Designing a minibinder against a bacterial glutaredoxin

The target glutaredoxin has the sequence: MLKAMSDHETKSTDTRVVMYTTPWCGYCNAAKRLLGQLGIAYVDHDVSRDVALRQRIADETGWRTVPMIYLDGRFVGGFDDLSALHRRGGLVR

The starting binder, 92 residues long, is: SEYEKEVKEDLNDMLERLKEAAEEGNEVHIEFLLDDFEQPYIFNSKISPRMAEYVKKRILTVAIKILEDNGYDEIAKEFEKEFLEIIKEIEQ

Co-folded model of the target and the binder:
């Protein structure tokens, strides 16, 4: 049986965050530090070698820069957006 | 500082990837990398004014040379113009 999943979701209820990053991204590291401090697991997809994936996400969201952050399959934005979500109490474990 | 060491390493990685993309003729990859150079991370991060000037100068010289060496002269000109405009806006 085939099970379709959103590219931006995980199969685990313990892992709510999917992030698309590059190795040279300071704000990506900041996002990882924030999630680590909160005890929130995440999946990290390095798009520096997957141009087609990065282009597809850019087309879907209108967002071309990294990090590209999804929470529960919904696009959040970048680090500033994740940080703002946290301040509103929307990033509880 | 450790943060400035990370910025230097990241810049070197970005330039290496730009060289690879340019040598492969992958223009989409080139454009994404050039967008990344324009990110305020490099200019608005917690780095000294001297380090910021080093990063700016290295991008304007090394990235441009990589593009020109691989036949992307028009892209190099457009990037240089856009990068300088962004720097001007940030420094206001």
């Amino acid at each position: 049986m085939l099970k379709a999943m959103s590219d931006h979701e995980t199969k685990s209820t313990d892992t709510r965050v999917v992030m698309y990053t590059t190795p040279w991204c300071g704000y990506c590291n900041a996002a990882k530090r924030l999630l680590g401090q909160l005890g929130i697991a995440y999946v990290d997809h390095d798009v520096s070698r997957d141009v087609a994936l990065r282009q597809r996400i850019a087309d879907e969201t209108g967002w071309r820069t990294v990090p590209m952050i999804y929470l529960d399959g919904r696009f959040v934005g970048g680090f500033d957006d994740l940080s703002a979500l946290h301040r509103r109490g929307g990033l509880v474990r | 500082s450790e943060y400035e060491k990370e910025v230097k390493e990241d810049l070197n990685d970005m330039l290496e990837r730009l060289k690879e993309a340019a040598e492969e003729g992958n223009e989409v990859h080139i454009e994404f990398l050039l967008d990344d150079f324009e990110q305020p991370y490099i200019f608005n991060s917690k780095i000294s004014p001297r380090m910021a000037e080093y990063v700016k100068k290295r991008i304007l010289t090394v990235a441009i040379k990589i593009l020109e060496d691989n036949g992307y002269d028009e892209i190099a000109k457009e990037f240089e113009k856009e990068f300088l405009e962004i720097i001007k806006e940030i420094e206001q």

The site spans target loop residues W24, S48, R49 and R64 and helical residues that include G26, V51, R54 and Q55. The binder meets it with its first two helices. All structures and outcomes here are computed predictions, and none comes from an experiment. Each variant is built from the running best and compared with it.

What does F32Y do in the binder's second helix? Predicted binding is weaker. F32 lies against target V51, R54, Q55 and R64, whereas the tyrosine variant cannot be placed reliably. The added hydroxyl may be hard to accommodate there. The starting design remains the running best.

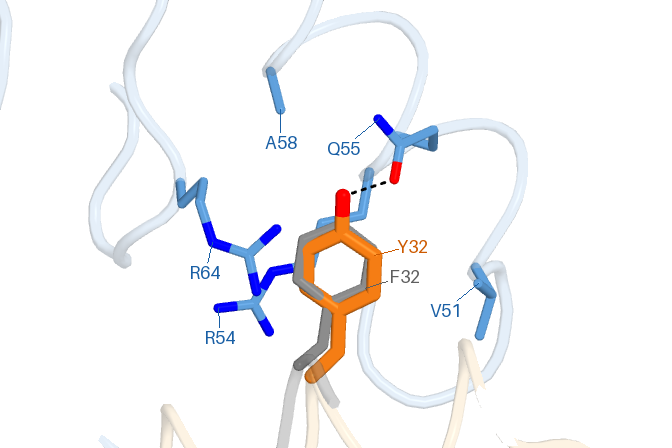
F32Y with target V51, R54, Q55, A58 and R64; in close-ups the old side chain is gray, the new one orange and the target's residues blue. Here and below, any dashes link polar atoms that lie close in one sampled model; some don't hold up in repeat predictions, and the text doesn't count them.

How does F32S/D36Q/Q39N, all in the second helix, fare? It underperforms in silico and is dropped, with its position on the target uncertain. Serine removes the ring at 32, glutamine removes the charge D36 uses to pair with target R54, and asparagine shortens a residue that only grazes target T65. Their effects cannot be separated.

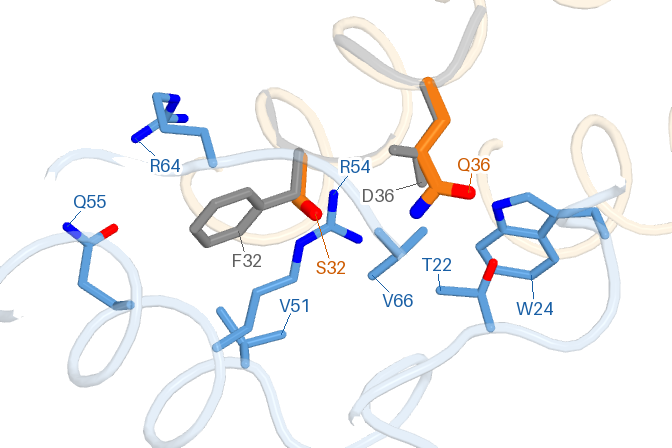
D36Q and F32S, with the variant laid onto the earlier design's pose, near target W24, V51, R54, Q55 and R64.

What follows from I87V in the fourth helix? The modelled interface improves, and this becomes the running best. Neither side chain steadily touches the target. Elsewhere, binder F32, I42 and F43 gain contact with target A58, Y27 and G26 respectively, while binder D36 loses its packing against W24. A small shift in the binder's fold could be responsible, but that is an inference.

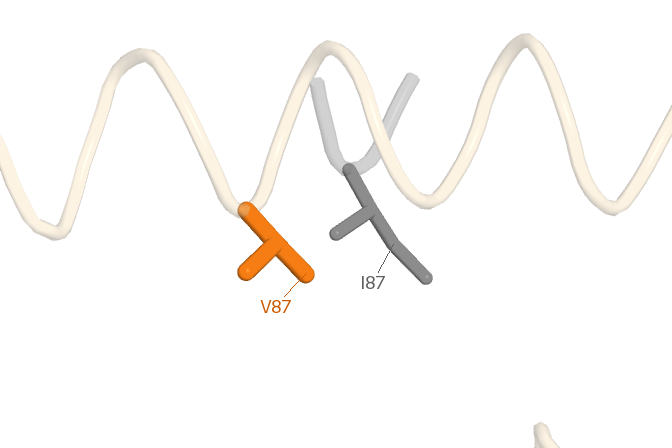
I87V, with no target residue close enough to be drawn.

What about R17F/E80R, in the first and fourth helices? This is a better predicted binder, and both replacements carry forward. R17 hydrogen-bonds to target S48 but puts a positive charge beside target R49. F17 gives up that bonding and rests against W24, S48 and R49, plausibly relieving repulsion. Binder E20 gains a salt bridge to R49, while binder E31 loses one to R64. Position 80 has no steady target contact, though this variant alone cannot apportion the credit.

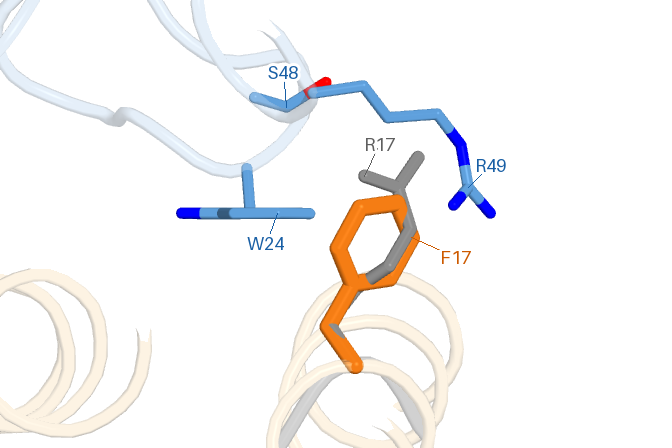
R17F with target W24, S48 and R49.

How does D35L, in the second helix, compare? Predicted binding is stronger, so leucine joins the running best. D35 forms a salt bridge with target R64, whereas L35 nestles against that arginine; binder F32 also loses touch with A58. Arginine has a hydrocarbon stem as well as a charged tip, and covering it may be worth more here than an exposed ion pair.

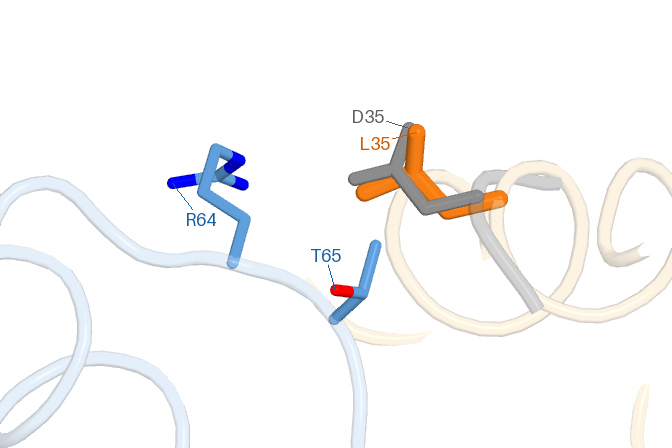
D35L with target R64 and T65.

What comes of D13P/E20L/L35F, across the first two helices? The modelled interface deteriorates sharply, and the variant is set aside. D13 sits against target W24, which P13 scarcely reaches, and L20 forfeits the salt bridge to R49. F35 touches both R64 and T65, and binder Y41 gains contact with target C25, without rescuing the result. Proline tends to disrupt helices, making it a plausible but unproven culprit.

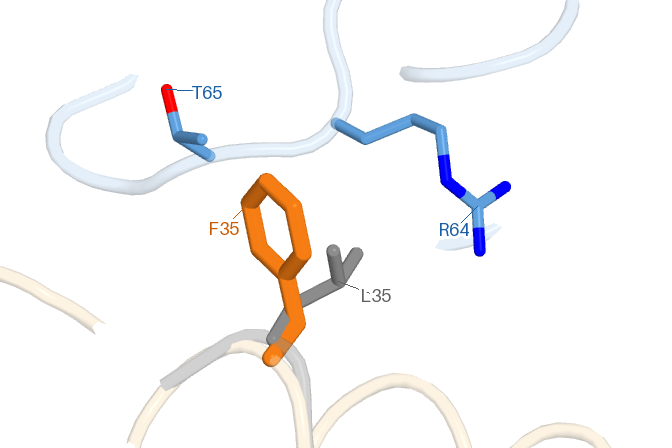
L35F with target R64 and T65.

Where does D10E/M14Q/F32L lead? It is a much poorer predicted binder, with no dependable placement, and is not kept. Binder D10 and M14 both flank target W24; one is lengthened and the other made polar. Leucine also removes the flat ring at 32. Disturbing both patches together may explain the size of the loss.

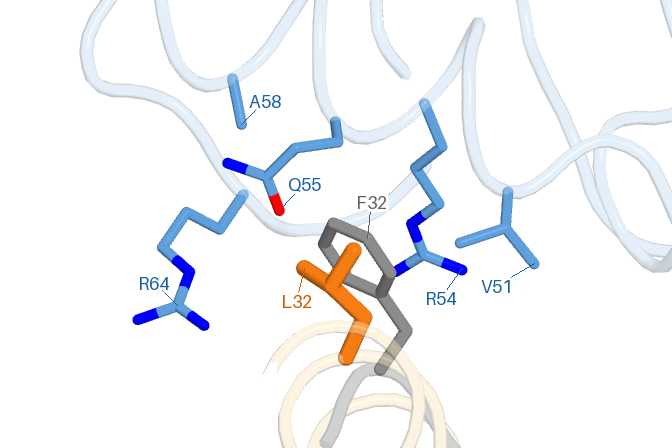
F32L with target V51, R54, Q55, A58 and R64.

What is the effect of F32W? It underperforms in silico, so phenylalanine stays. Tryptophan keeps contact with target R54, Q55 and R64, reaches A58 and hydrogen-bonds to Q55, but loses V51. Together with the tyrosine result, this suggests that the patch prefers a compact, wholly nonpolar ring.

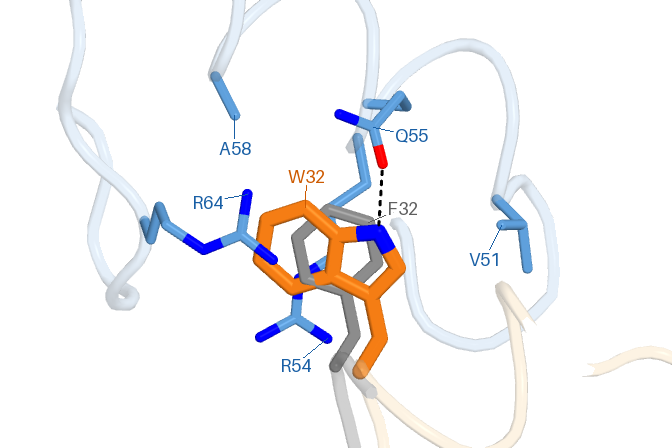
F32W with target V51, R54, Q55, A58 and R64.

How does V28K, a turn earlier in that helix, perform? Predicted binding is about the same, and valine is retained. Both side chains lie against target V51 and Q55. Lysine's hydrocarbon stem can probably stand in for valine while its charge points toward water.

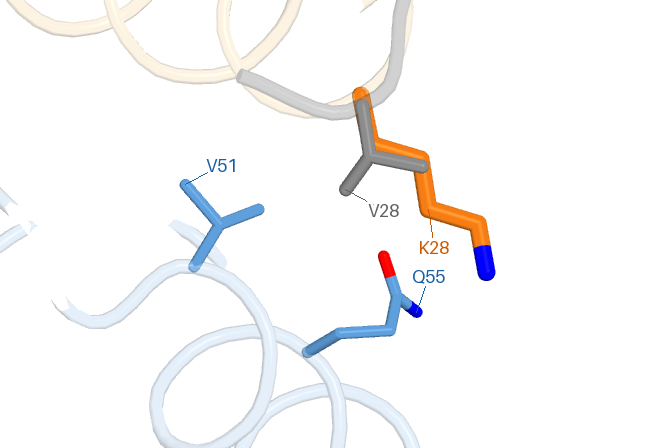
V28K with target V51 and Q55.

What happens with D13E/L35T/D36L? Predicted binding is far weaker, no reliable arrangement emerges, and the running best stands. Binder D36 hydrogen-bonds to target W24 and forms a salt bridge with R54, and a leucine side chain can do neither. Threonine also offers R64 less nonpolar surface, and glutamate lengthens a neighbor of W24. Any of these could contribute.

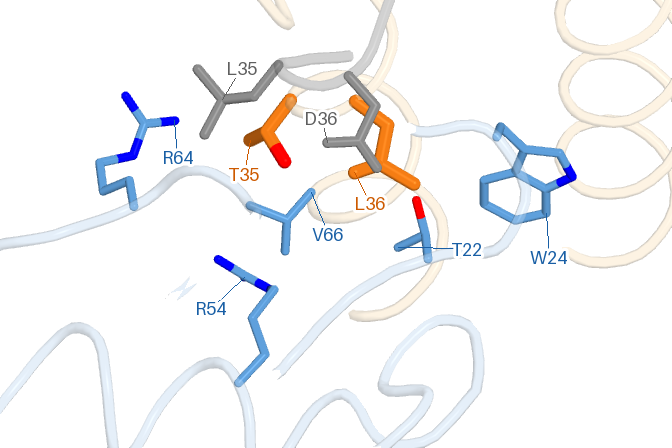
D36L and L35T with target T22, W24, R54, R64 and V66.

And E31A, in the second helix? The modelled interface holds about level, and the replacement is not adopted. In the running best, E31 again shows a salt bridge to target R64, while alanine only brushes that residue. This ion pair appears to contribute little.

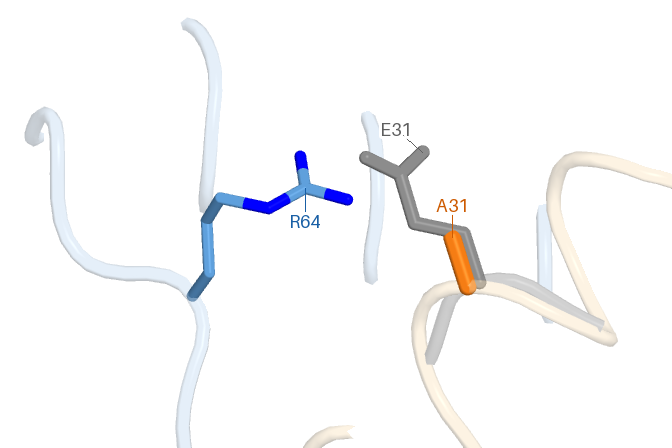
E31A with target R64.

What does E31G/V55I/R80K bring? It performs much like the running best in silico and is left behind. Glycine gives up the salt bridge to target R64, consistent with the alanine result. Binder positions 55 and 80, in the third and fourth helices, have no steady target contact before or after their conservative replacements.

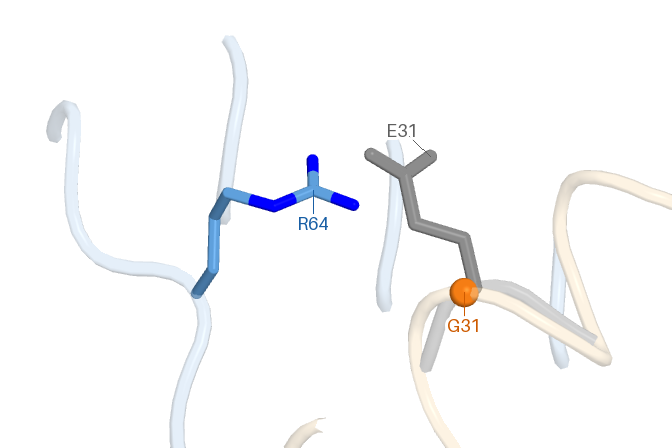
E31G with target R64.

How does D13E/D36W/P40L turn out? This is a far poorer predicted binder that cannot be positioned with confidence, and it is discarded. Tryptophan puts bulk where D36 makes polar links to target W24 and R54, and leucine replaces a proline that touches target Y27. Every variant that replaces D36 fares worse, but each carries other replacements, and this one shares D13E with an earlier loss.

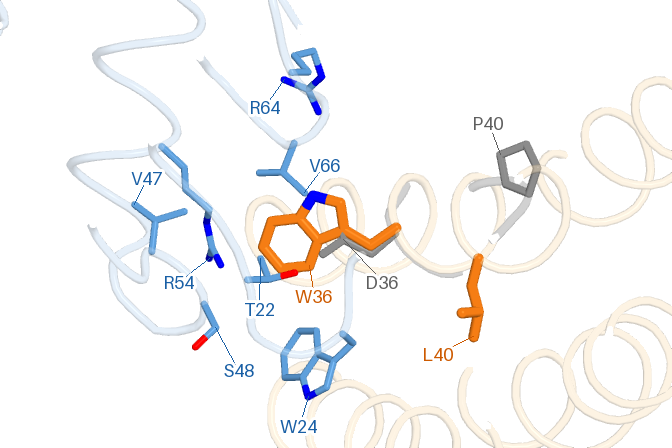
D36W and P40L with target W24, S48, R54 and R64, among others.

What does F17R, restoring the original residue, do? The modelled interface deteriorates greatly, so F17 stays. Arginine still touches target W24 and R49 and regains a hydrogen bond to S48, but again brings like charges together at R49. This lone replacement shows that phenylalanine matters in the prediction, probably by supplying packing without repulsion.

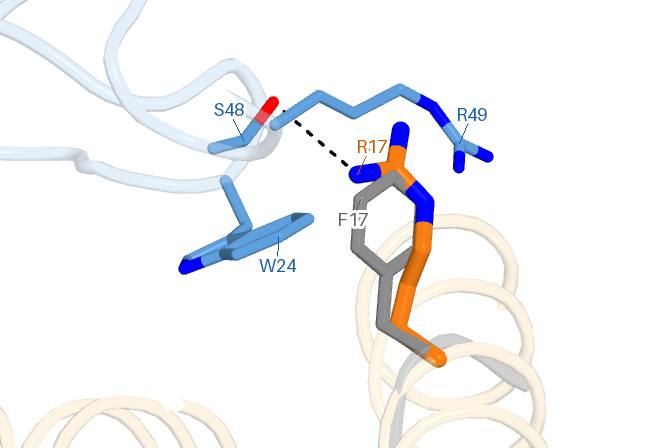
F17R with target W24, S48 and R49.

What is the outcome of E9K/E16S/P40H, in the first two helices? It outperforms the running best in silico, and all three replacements carry forward. Positions 9 and 16 make no steady target contact in either form. P40 rests against target Y27, whereas H40 only skims W24. Meanwhile binder F32 regains target A58, and binder Q39 settles against T65. The binder may sit slightly differently, but the contacts do not reveal which replacement helps.

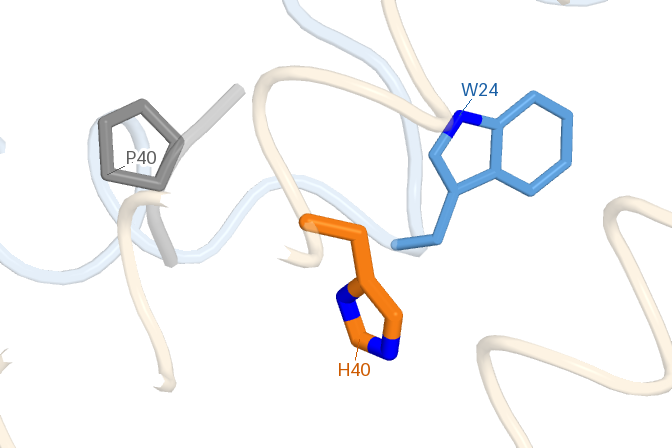
P40H, with the old binder laid onto the new pose, near target W24.

How does F32N/F43A, in the second helix, compare? Predicted binding is weaker, and both phenylalanines are kept. N32 touches target R54 and hydrogen-bonds to R64 but loses V51, Q55 and A58. A43 no longer reaches target G26 and Y27 as F43 does. Lost nonpolar surface at either position, or both, is the likely cause.

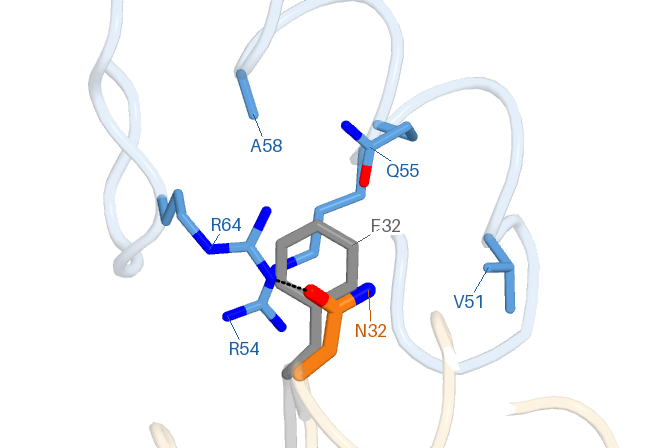
F32N with target V51, R54, Q55, A58 and R64.

What does E20H do in the first helix? Predicted binding is essentially unchanged, and glutamate remains. Histidine loses the salt bridge to target R49 and makes no steady contact in its place, so this ion pair also seems dispensable.

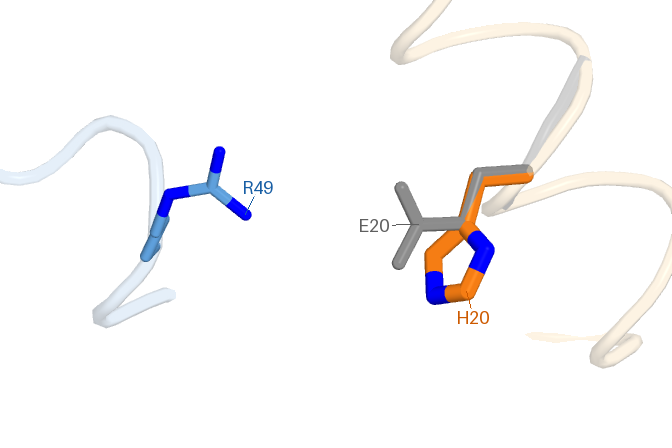
E20H with target R49.

The best design overall is the E9K/E16S/P40H variant, which differs from the start by E9K/E16S/R17F/D35L/P40H/E80R/I87V. It is a far better predicted binder than the starting design, and its interface is modelled with confidence.

Its sequence is: SEYEKEVKKDLNDMLSFLKEAAEEGNEVHIEFLLLDFEQHYIFNSKISPRMAEYVKKRILTVAIKILEDNGYDEIAKEFRKEFLEIVKEIEQ

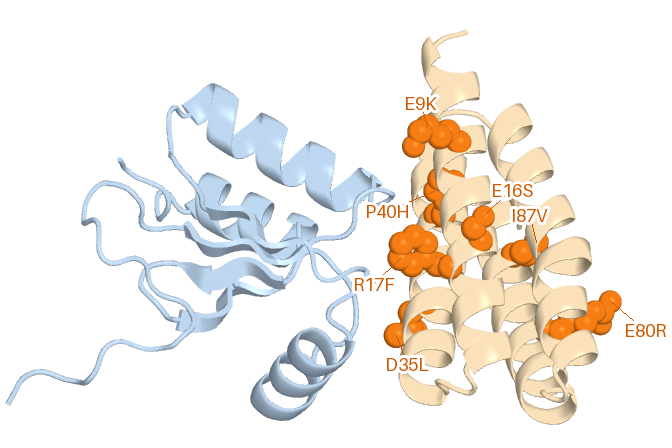
The whole final complex, with the target pale blue, the binder pale orange and the side chains that differ from the start as orange spheres.

For this target, the predictions favor nonpolar packing around a polar center. The clearest preferences are phenylalanine at binder position 17, against target W24, S48 and R49; phenylalanine at 32, across target V51, R54, Q55, A58 and R64; and leucine over aspartate at 35, against R64. Valine is also favored at 87, away from the interface.

Binder D10, D13, M14 and L33 surround target W24, and D36 links it to R54. Binder H29 hydrogen-bonds to the backbone of target S48, Q39 meets T65, F43 covers G26 and Y27, and K46 hydrogen-bonds to Y27. These are sensible to keep, especially the small acidic side chain at 36, although none is tested alone. Binder positions 20, 28 and 31 tolerate change.

The predictions argue against arginine at 17 beside target R49, against tyrosine or tryptophan at 32 and, less directly, against small or polar residues at 32 and proline at 13. They also discourage trading well-fitted nonpolar contact for an extra hydrogen bond or salt bridge at this site.